This site on a predicted ester cyclase from Actinomycetes posed a mixed chemical problem. Nonpolar side chains from helices and loops lay among charged ones, so a binder had to cover greasy surface without stranding charges away from water. The structures and binding effects described here all came from computation, not from measurement.

Target sequence: MSNKTVARRILDEGFSQGNADVLDEVMSEDFVNHNAPPGMDTSREGVKSVILIERQGFPDLKVNIINEFEDGEYVIQHVELTGTHKGVVFGAEPTGRTISWNEIHIARVRDGRVSDHWACNDLHVLMMQLGKMAPPDTSAFRRAPAAS

Starting nanobody: EVQLVESGGGVVQPGRSLRLSCAASGFDIKYLSMHWVRQAPGKGLEWIGNIQVLDKKNYNPSLKSLVTISRDDSTNTLYLQMNSLRAEDTAIYYCARLAFYGVPPEYWLKGFDYWGKGTLVTVSS

Here is the predicted structure of the unmutated complex.
Amino acid sequence: MSNKTVARRILDEGFSQGNADVLDEVMSEDFVNHNAPPGMDTSREGVKSVILIERQGFPDLKVNIINEFEDGEYVIQHVELTGTHKGVVFGAEPTGRTISWNEIHIARVRDGRVSDHWACNDLHVLMMQLGKMAPPDTSAFRRAPAAS
Amino acid sequence: EVQLVESGGGVVQPGRSLRLSCAASGFDIKYLSMHWVRQAPGKGLEWIGNIQVLDKKNYNPSLKSLVTISRDDSTNTLYLQMNSLRAEDTAIYYCARLAFYGVPPEYWLKGFDYWGKGTLVTVSS
């Protein structure tokens, strides 16, 4: 089983299908999520929590791989997530909107299991679609010219 | 409509135990971080603890031996068990919802989007 295939099971079975228990098969017992959401567990259990939260918010959540790369032990997955907003998530009451956003995930695979994970999420785009964020207001950093 | 309603407060003697309830409606508490916070007379807000998805719990270290947070998913109700109550535990007790799991712990008190009205606990002889 290739490193790509192992890493894909997290996205496909876990997130797209809602089988959080797959993480016990595909992640090592000492797995570390280096970009765990603040205040959440960095272990496999923390990732299970994210799956449960996001699928409650988006019951039809689907992760589509745009690009995928492998270099040694590392798999890089550039993905698009789509879903219909039907539960409270990301600070937003359900809007009923279908939304999409991108994420980059890096998985380190050792002995056929993911041992480490990093991620960057396009949270600004996600939050704007949920109605929870406006374009950045930079007026606080700009002062009116001093009165002459 | 999201609502949080605390109950179970009242006057209680020092050394006794008390269980507070927070009835939630408009959302499923199972999938959120639910928190207890208190405010003693003339004091600021004090975070007590939370319960997260998959029952992960965190407590204020100064209160950890005195309190237990739990929930009943079937009734959508959050609980705070307080033991060995002292006069300094007199406060209004609030439940609060954190709907964004990316909020750092040092910002939780500012990140709650819904609060209950509170229930008063008075510990007095």

Numbering is sequential along each chain and follows no antibody scheme. Each candidate changed the best nanobody so far, called the template.

## Candidate 1: Y101→W

The Y101→W variant was compared with the template, and its predicted binding was far worse. In CDR3, Y101 had nestled against target P37, M40, V50, I53 and F90 and hydrogen-bonded to target E54. Tryptophan gave no reliable pose, perhaps because its double ring did not fit that space.

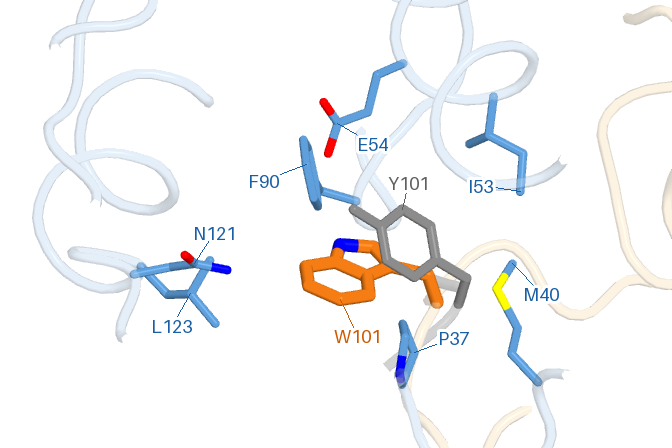
Y101→W, with the old side chain gray, the new one orange, and target residues including M40, E54 and F90 blue. Each close-up shows one of several predicted models, with close polar atoms joined by dashes; a bond that most other predictions lack is treated as absent in the text.

## Candidate 2: Y101→R

For Y101→R, the prediction came down to much poorer binding. The nanobody could not be placed with confidence. Arginine might in principle have paired with target E54, but a flexible, charged chain was probably a poor substitute for a ring among so many nonpolar neighbours.

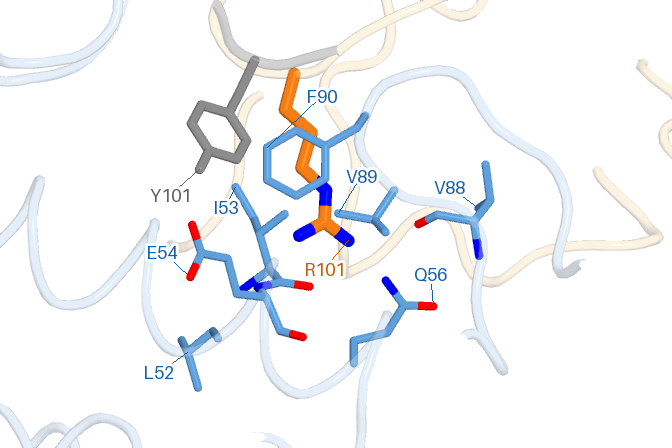
Y101→R laid onto the template's pose, near target I53, E54 and F90.

## Candidate 3: Y31→L

Carrying Y31→L, the modelled complex appeared far less stable than the template. This CDR1 tyrosine had rested on L52 and Q56 of a target helix. Leucine yielded no dependable pose, suggesting that a shorter, branched hydrophobe could not do the same job.

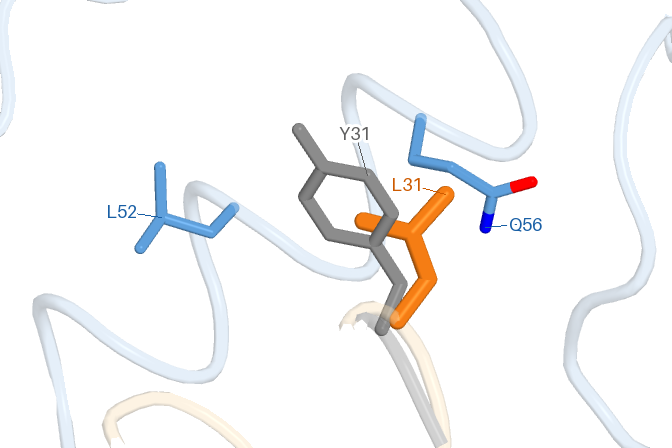
Y31→L laid onto the template's pose, beside target L52 and Q56.

## Candidate 4: Y31→F

Set against the template, Y31→F was predicted to bind far worse. Phenylalanine kept the ring that had met target L52 and Q56, yet no convincing pose emerged. Both replacements removed the hydroxyl, which may therefore have mattered, although the contacts showed no hydrogen bond to explain why.

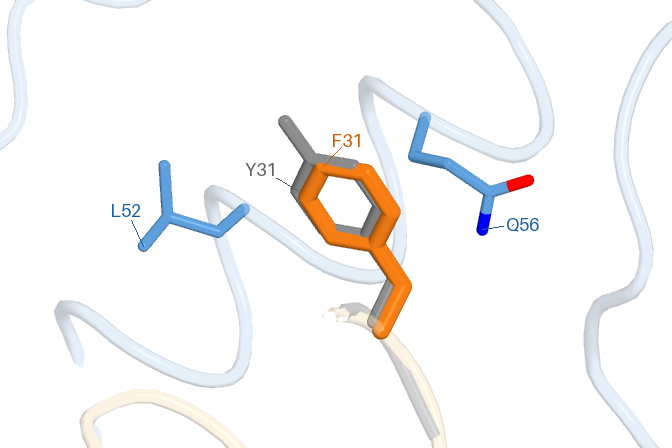
Y31→F beside target L52 and Q56.

## Candidate 5: Q52→F

The upshot of Q52→F was improved predicted binding, and this candidate became the template. The CDR2 glutamine had hydrogen-bonded to the backbone of target G39. Phenylalanine gave up that bond and found no consistent partner in this model, so the contacts did not account for the gain.

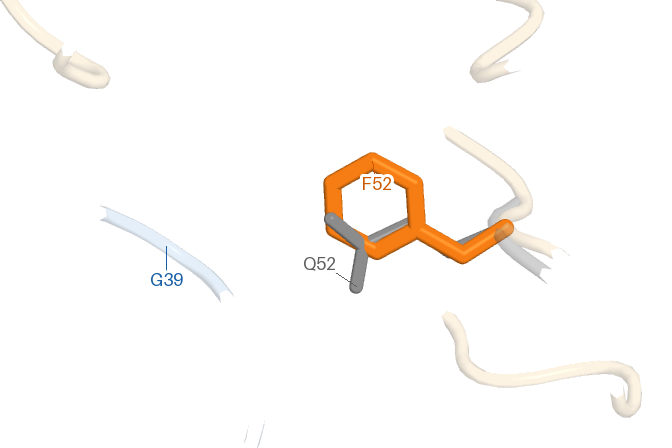
Q52→F near target G39.

## Candidate 6: G102→D

With G102→D, the computed complex looked less stable than the template. The CDR3 glycine had only grazed target P37 and P38, whereas aspartate pressed against P37. Its neighbours shifted too: binder F100 exchanged target L123 for G91, binder Y101 lost target P37 and M40 while gaining packing against E54, and binder P104 reached target P37. A carboxylate beside nonpolar surface may have unsettled the loop.

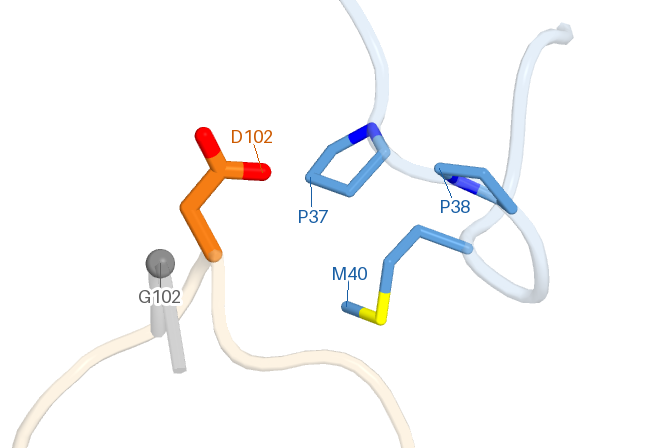
G102→D with target P37, P38 and M40.

## Candidate 7: Y101→F

The Y101→F variant was weighed against the template, and its modelled binding was judged worse. The ring still met target P37, M40, I53 and F90, but the hydrogen bond to target E54 was gone, and binder F100 lost touch with target L123. Taken with the larger losses for tryptophan and arginine, this suggested that tyrosine supplied both a fitting ring and a useful hydroxyl.

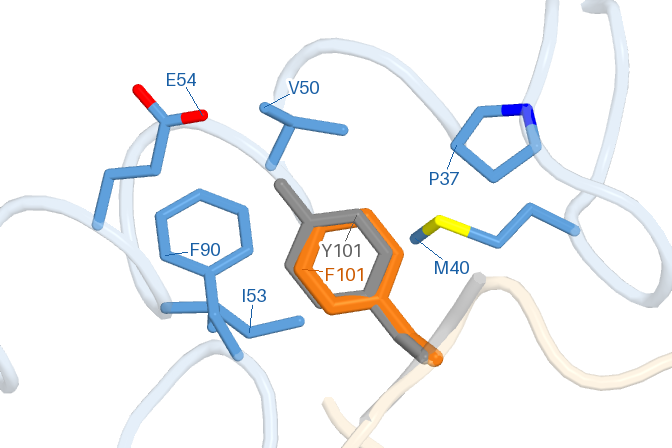
Y101→F among target P37, M40, I53, E54 and F90.

## Candidate 8: R97→T and D113→G

For R97→T with D113→G, the verdict was much poorer predicted binding. In CDR3, R97 had formed a salt bridge with target E93, while D113 had held a like charge near that same glutamate. No trustworthy pose remained. Losing the bridge may have outweighed any relief from repulsion, but neither change was tested alone.

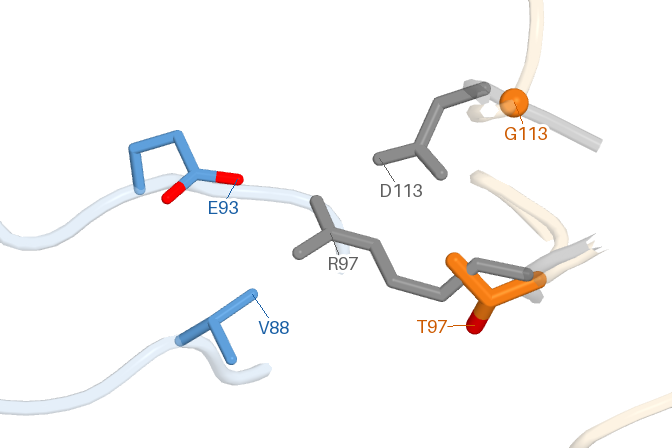
R97→T and D113→G laid onto the template's pose, near target V88 and E93.

## Candidate 9: F100→N and G102→F

Bearing F100→N and G102→F, the modelled complex appeared more stable than the template, and both changes were kept. Binder F100 had touched target F90 and L123, and asparagine retained only F90. The new ring at binder position 102 lay against target P37, F90 and L123, where glycine had offered almost nothing. Moving the aromatic group along CDR3 plausibly covered this nonpolar patch better, though the credit belonged to the pair.

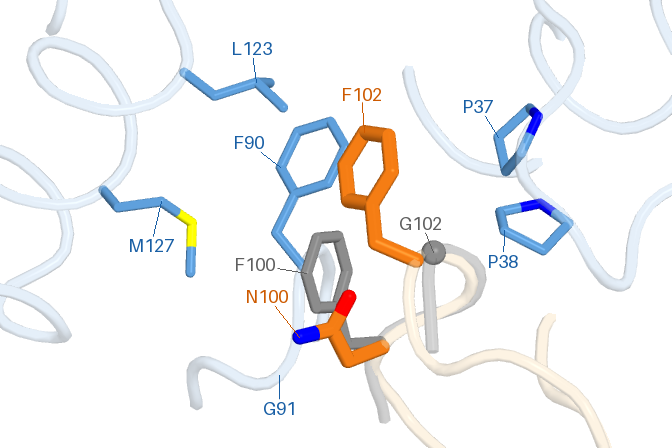
F100→N and G102→F with target P37, F90, L123 and M127.

## Candidate 10: A99→H

Compared with the template, A99→H was predicted to bind far worse. The backbone of this CDR3 alanine had hydrogen-bonded to the backbone of target F90 and G91. Histidine left the pose unresolved. Such pairing draws two chains close together, probably leaving little room for a ring.

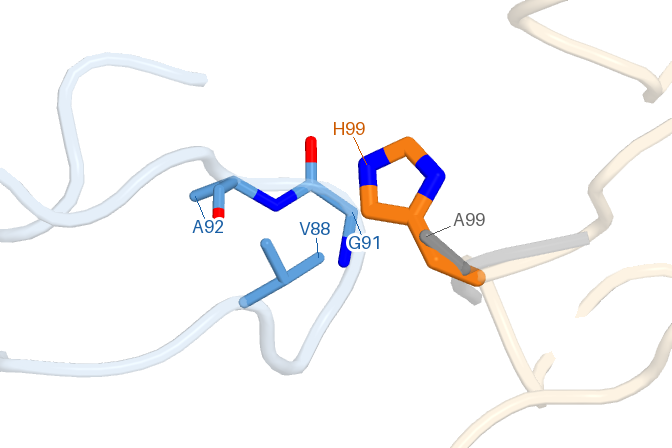
A99→H near target V88, G91 and A92.

## Candidate 11: S33→N

The net result of S33→N was improved computed binding, and it joined the template. Neither serine nor asparagine at this CDR1 position made lasting contact with the target, and binder P105 lost its packing against target P38. The contacts left the gain unexplained, though an effect on loop shape was possible.

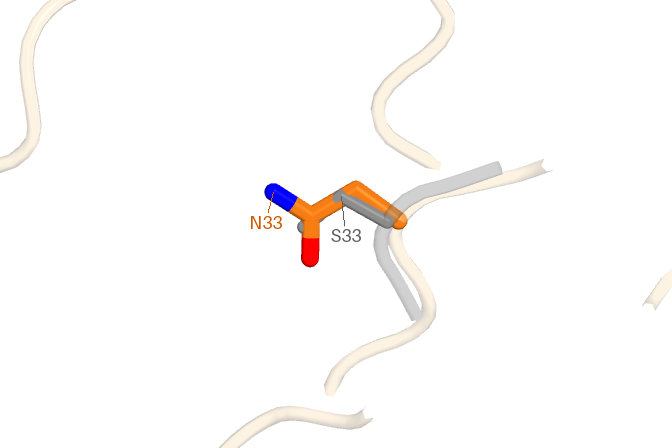
S33→N, with no target residue close enough to be drawn.

## Candidate 12: V53→Y

With V53→Y, the predicted complex looked far less stable than the template. This CDR2 valine had sat against S49, L52 and I53 on the target helix. Tyrosine produced no credible pose, most likely because it was too large for a spot that suited a compact side chain.

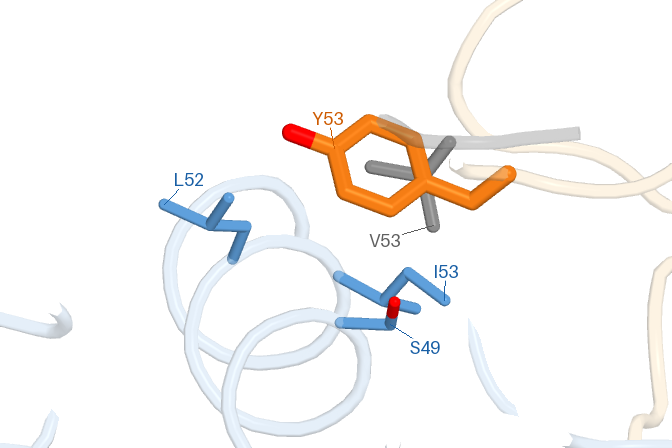
V53→Y beside target S49, L52 and I53.

## Candidate 13: K56→H

The K56→H variant was assessed against the template, and its predicted binding was worse. The CDR2 lysine had formed a salt bridge with target D41, whereas histidine merely brushed target D41, E45 and S49. Binder F102 also lost target P37. Being shorter and mostly neutral, histidine presumably could not sustain the ion pair.

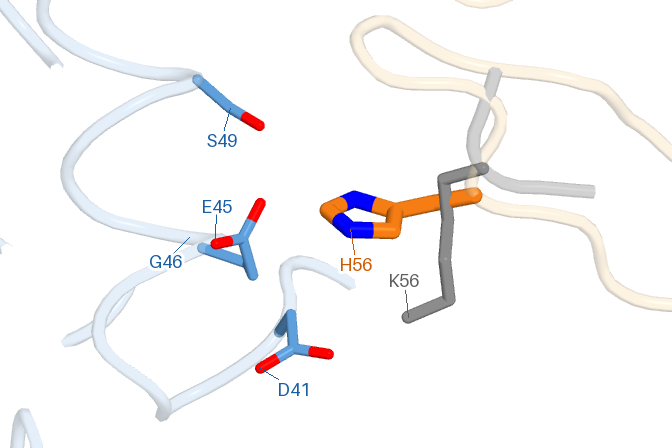
K56→H near target D41, E45 and S49.

## Candidate 14: P104→M and Y114→R

Together, P104→M and Y114→R amounted to poorer predicted binding. In CDR3, methionine kept proline's contact with target P38, and arginine turned a glancing approach to target E93 into a salt bridge. Binder P105 regained target P38, but binder F102 lost target P37. Giving up proline's rigidity may have cost more than the bridge returned, though the two changes were not separated.

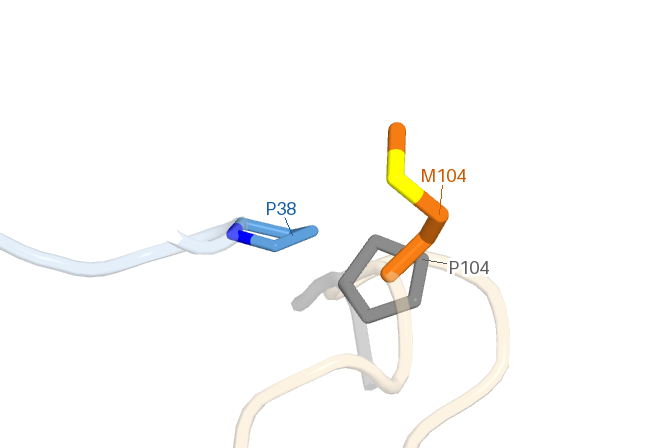
P104→M beside target P38.

## Candidate 15: N100→P

Carrying N100→P, the modelled complex appeared far less stable than the template. The asparagine had leaned on target F90, and with proline no pose could be assigned confidently. Since both phenylalanine and asparagine had been accommodated here, the likely trouble was proline's constrained backbone, right beside the hydrogen bonds of binder A99.

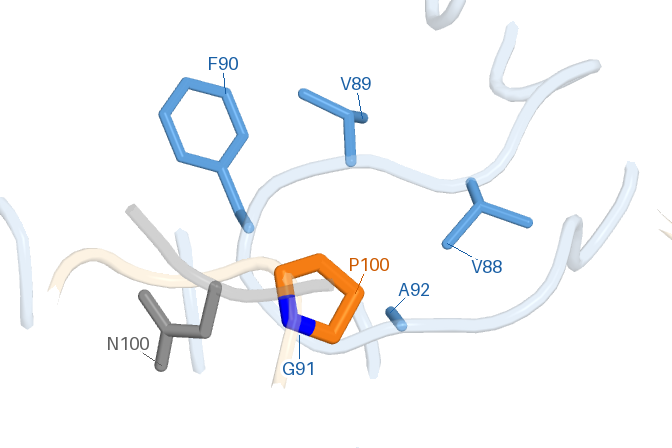
N100→P beside the target loop from V88 to A92.

## The final design

The best design was candidate 11, which carried S33→N, Q52→F, F100→N and G102→F. It was predicted to bind far better than the starting nanobody, with moderate confidence in the modelled interface. In the final model, binder F52 lay against target M40 and I53, contacts not evident when it was introduced, and binder F102 also reached target M127.

Final sequence: EVQLVESGGGVVQPGRSLRLSCAASGFDIKYLNMHWVRQAPGKGLEWIGNIFVLDKKNYNPSLKSLVTISRDDSTNTLYLQMNSLRAEDTAIYYCARLANYFVPPEYWLKGFDYWGKGTLVTVSS

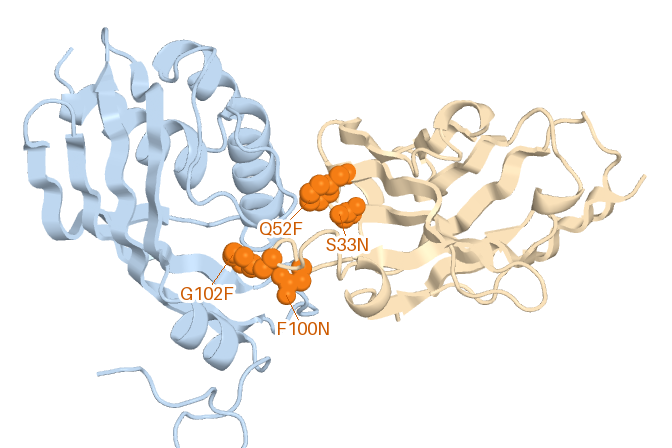
The whole final complex, with the target pale blue, the binder pale orange, and side chains that differ from the start as orange spheres.

## What this target wants from a binder

The predictions favored an aromatic core in CDR3. Tyrosine at binder position 101 covered target P37, M40, I53 and F90 while bonding to E54, and phenylalanine at 102, introduced with asparagine at 100, extended the cover to target L123 and M127. Beside them, a small alanine at 99 suited backbone pairing with target F90 and G91. Along the target helix, the preferred binder residues were tyrosine at 31, phenylalanine at 52 and compact valine at 53. Asparagine at 33 helped without an evident contact.

Long, positive side chains met the target's acids, binder K56 pairing with target D41 and binder R97 with target E93, although R97 was never changed alone. The predictions disfavored extra bulk at binder positions 53 and 99, proline at 100, aspartate at 102, histidine at 56, and every replacement tried for the tyrosines at 31 and 101, even the loss of just a hydroxyl.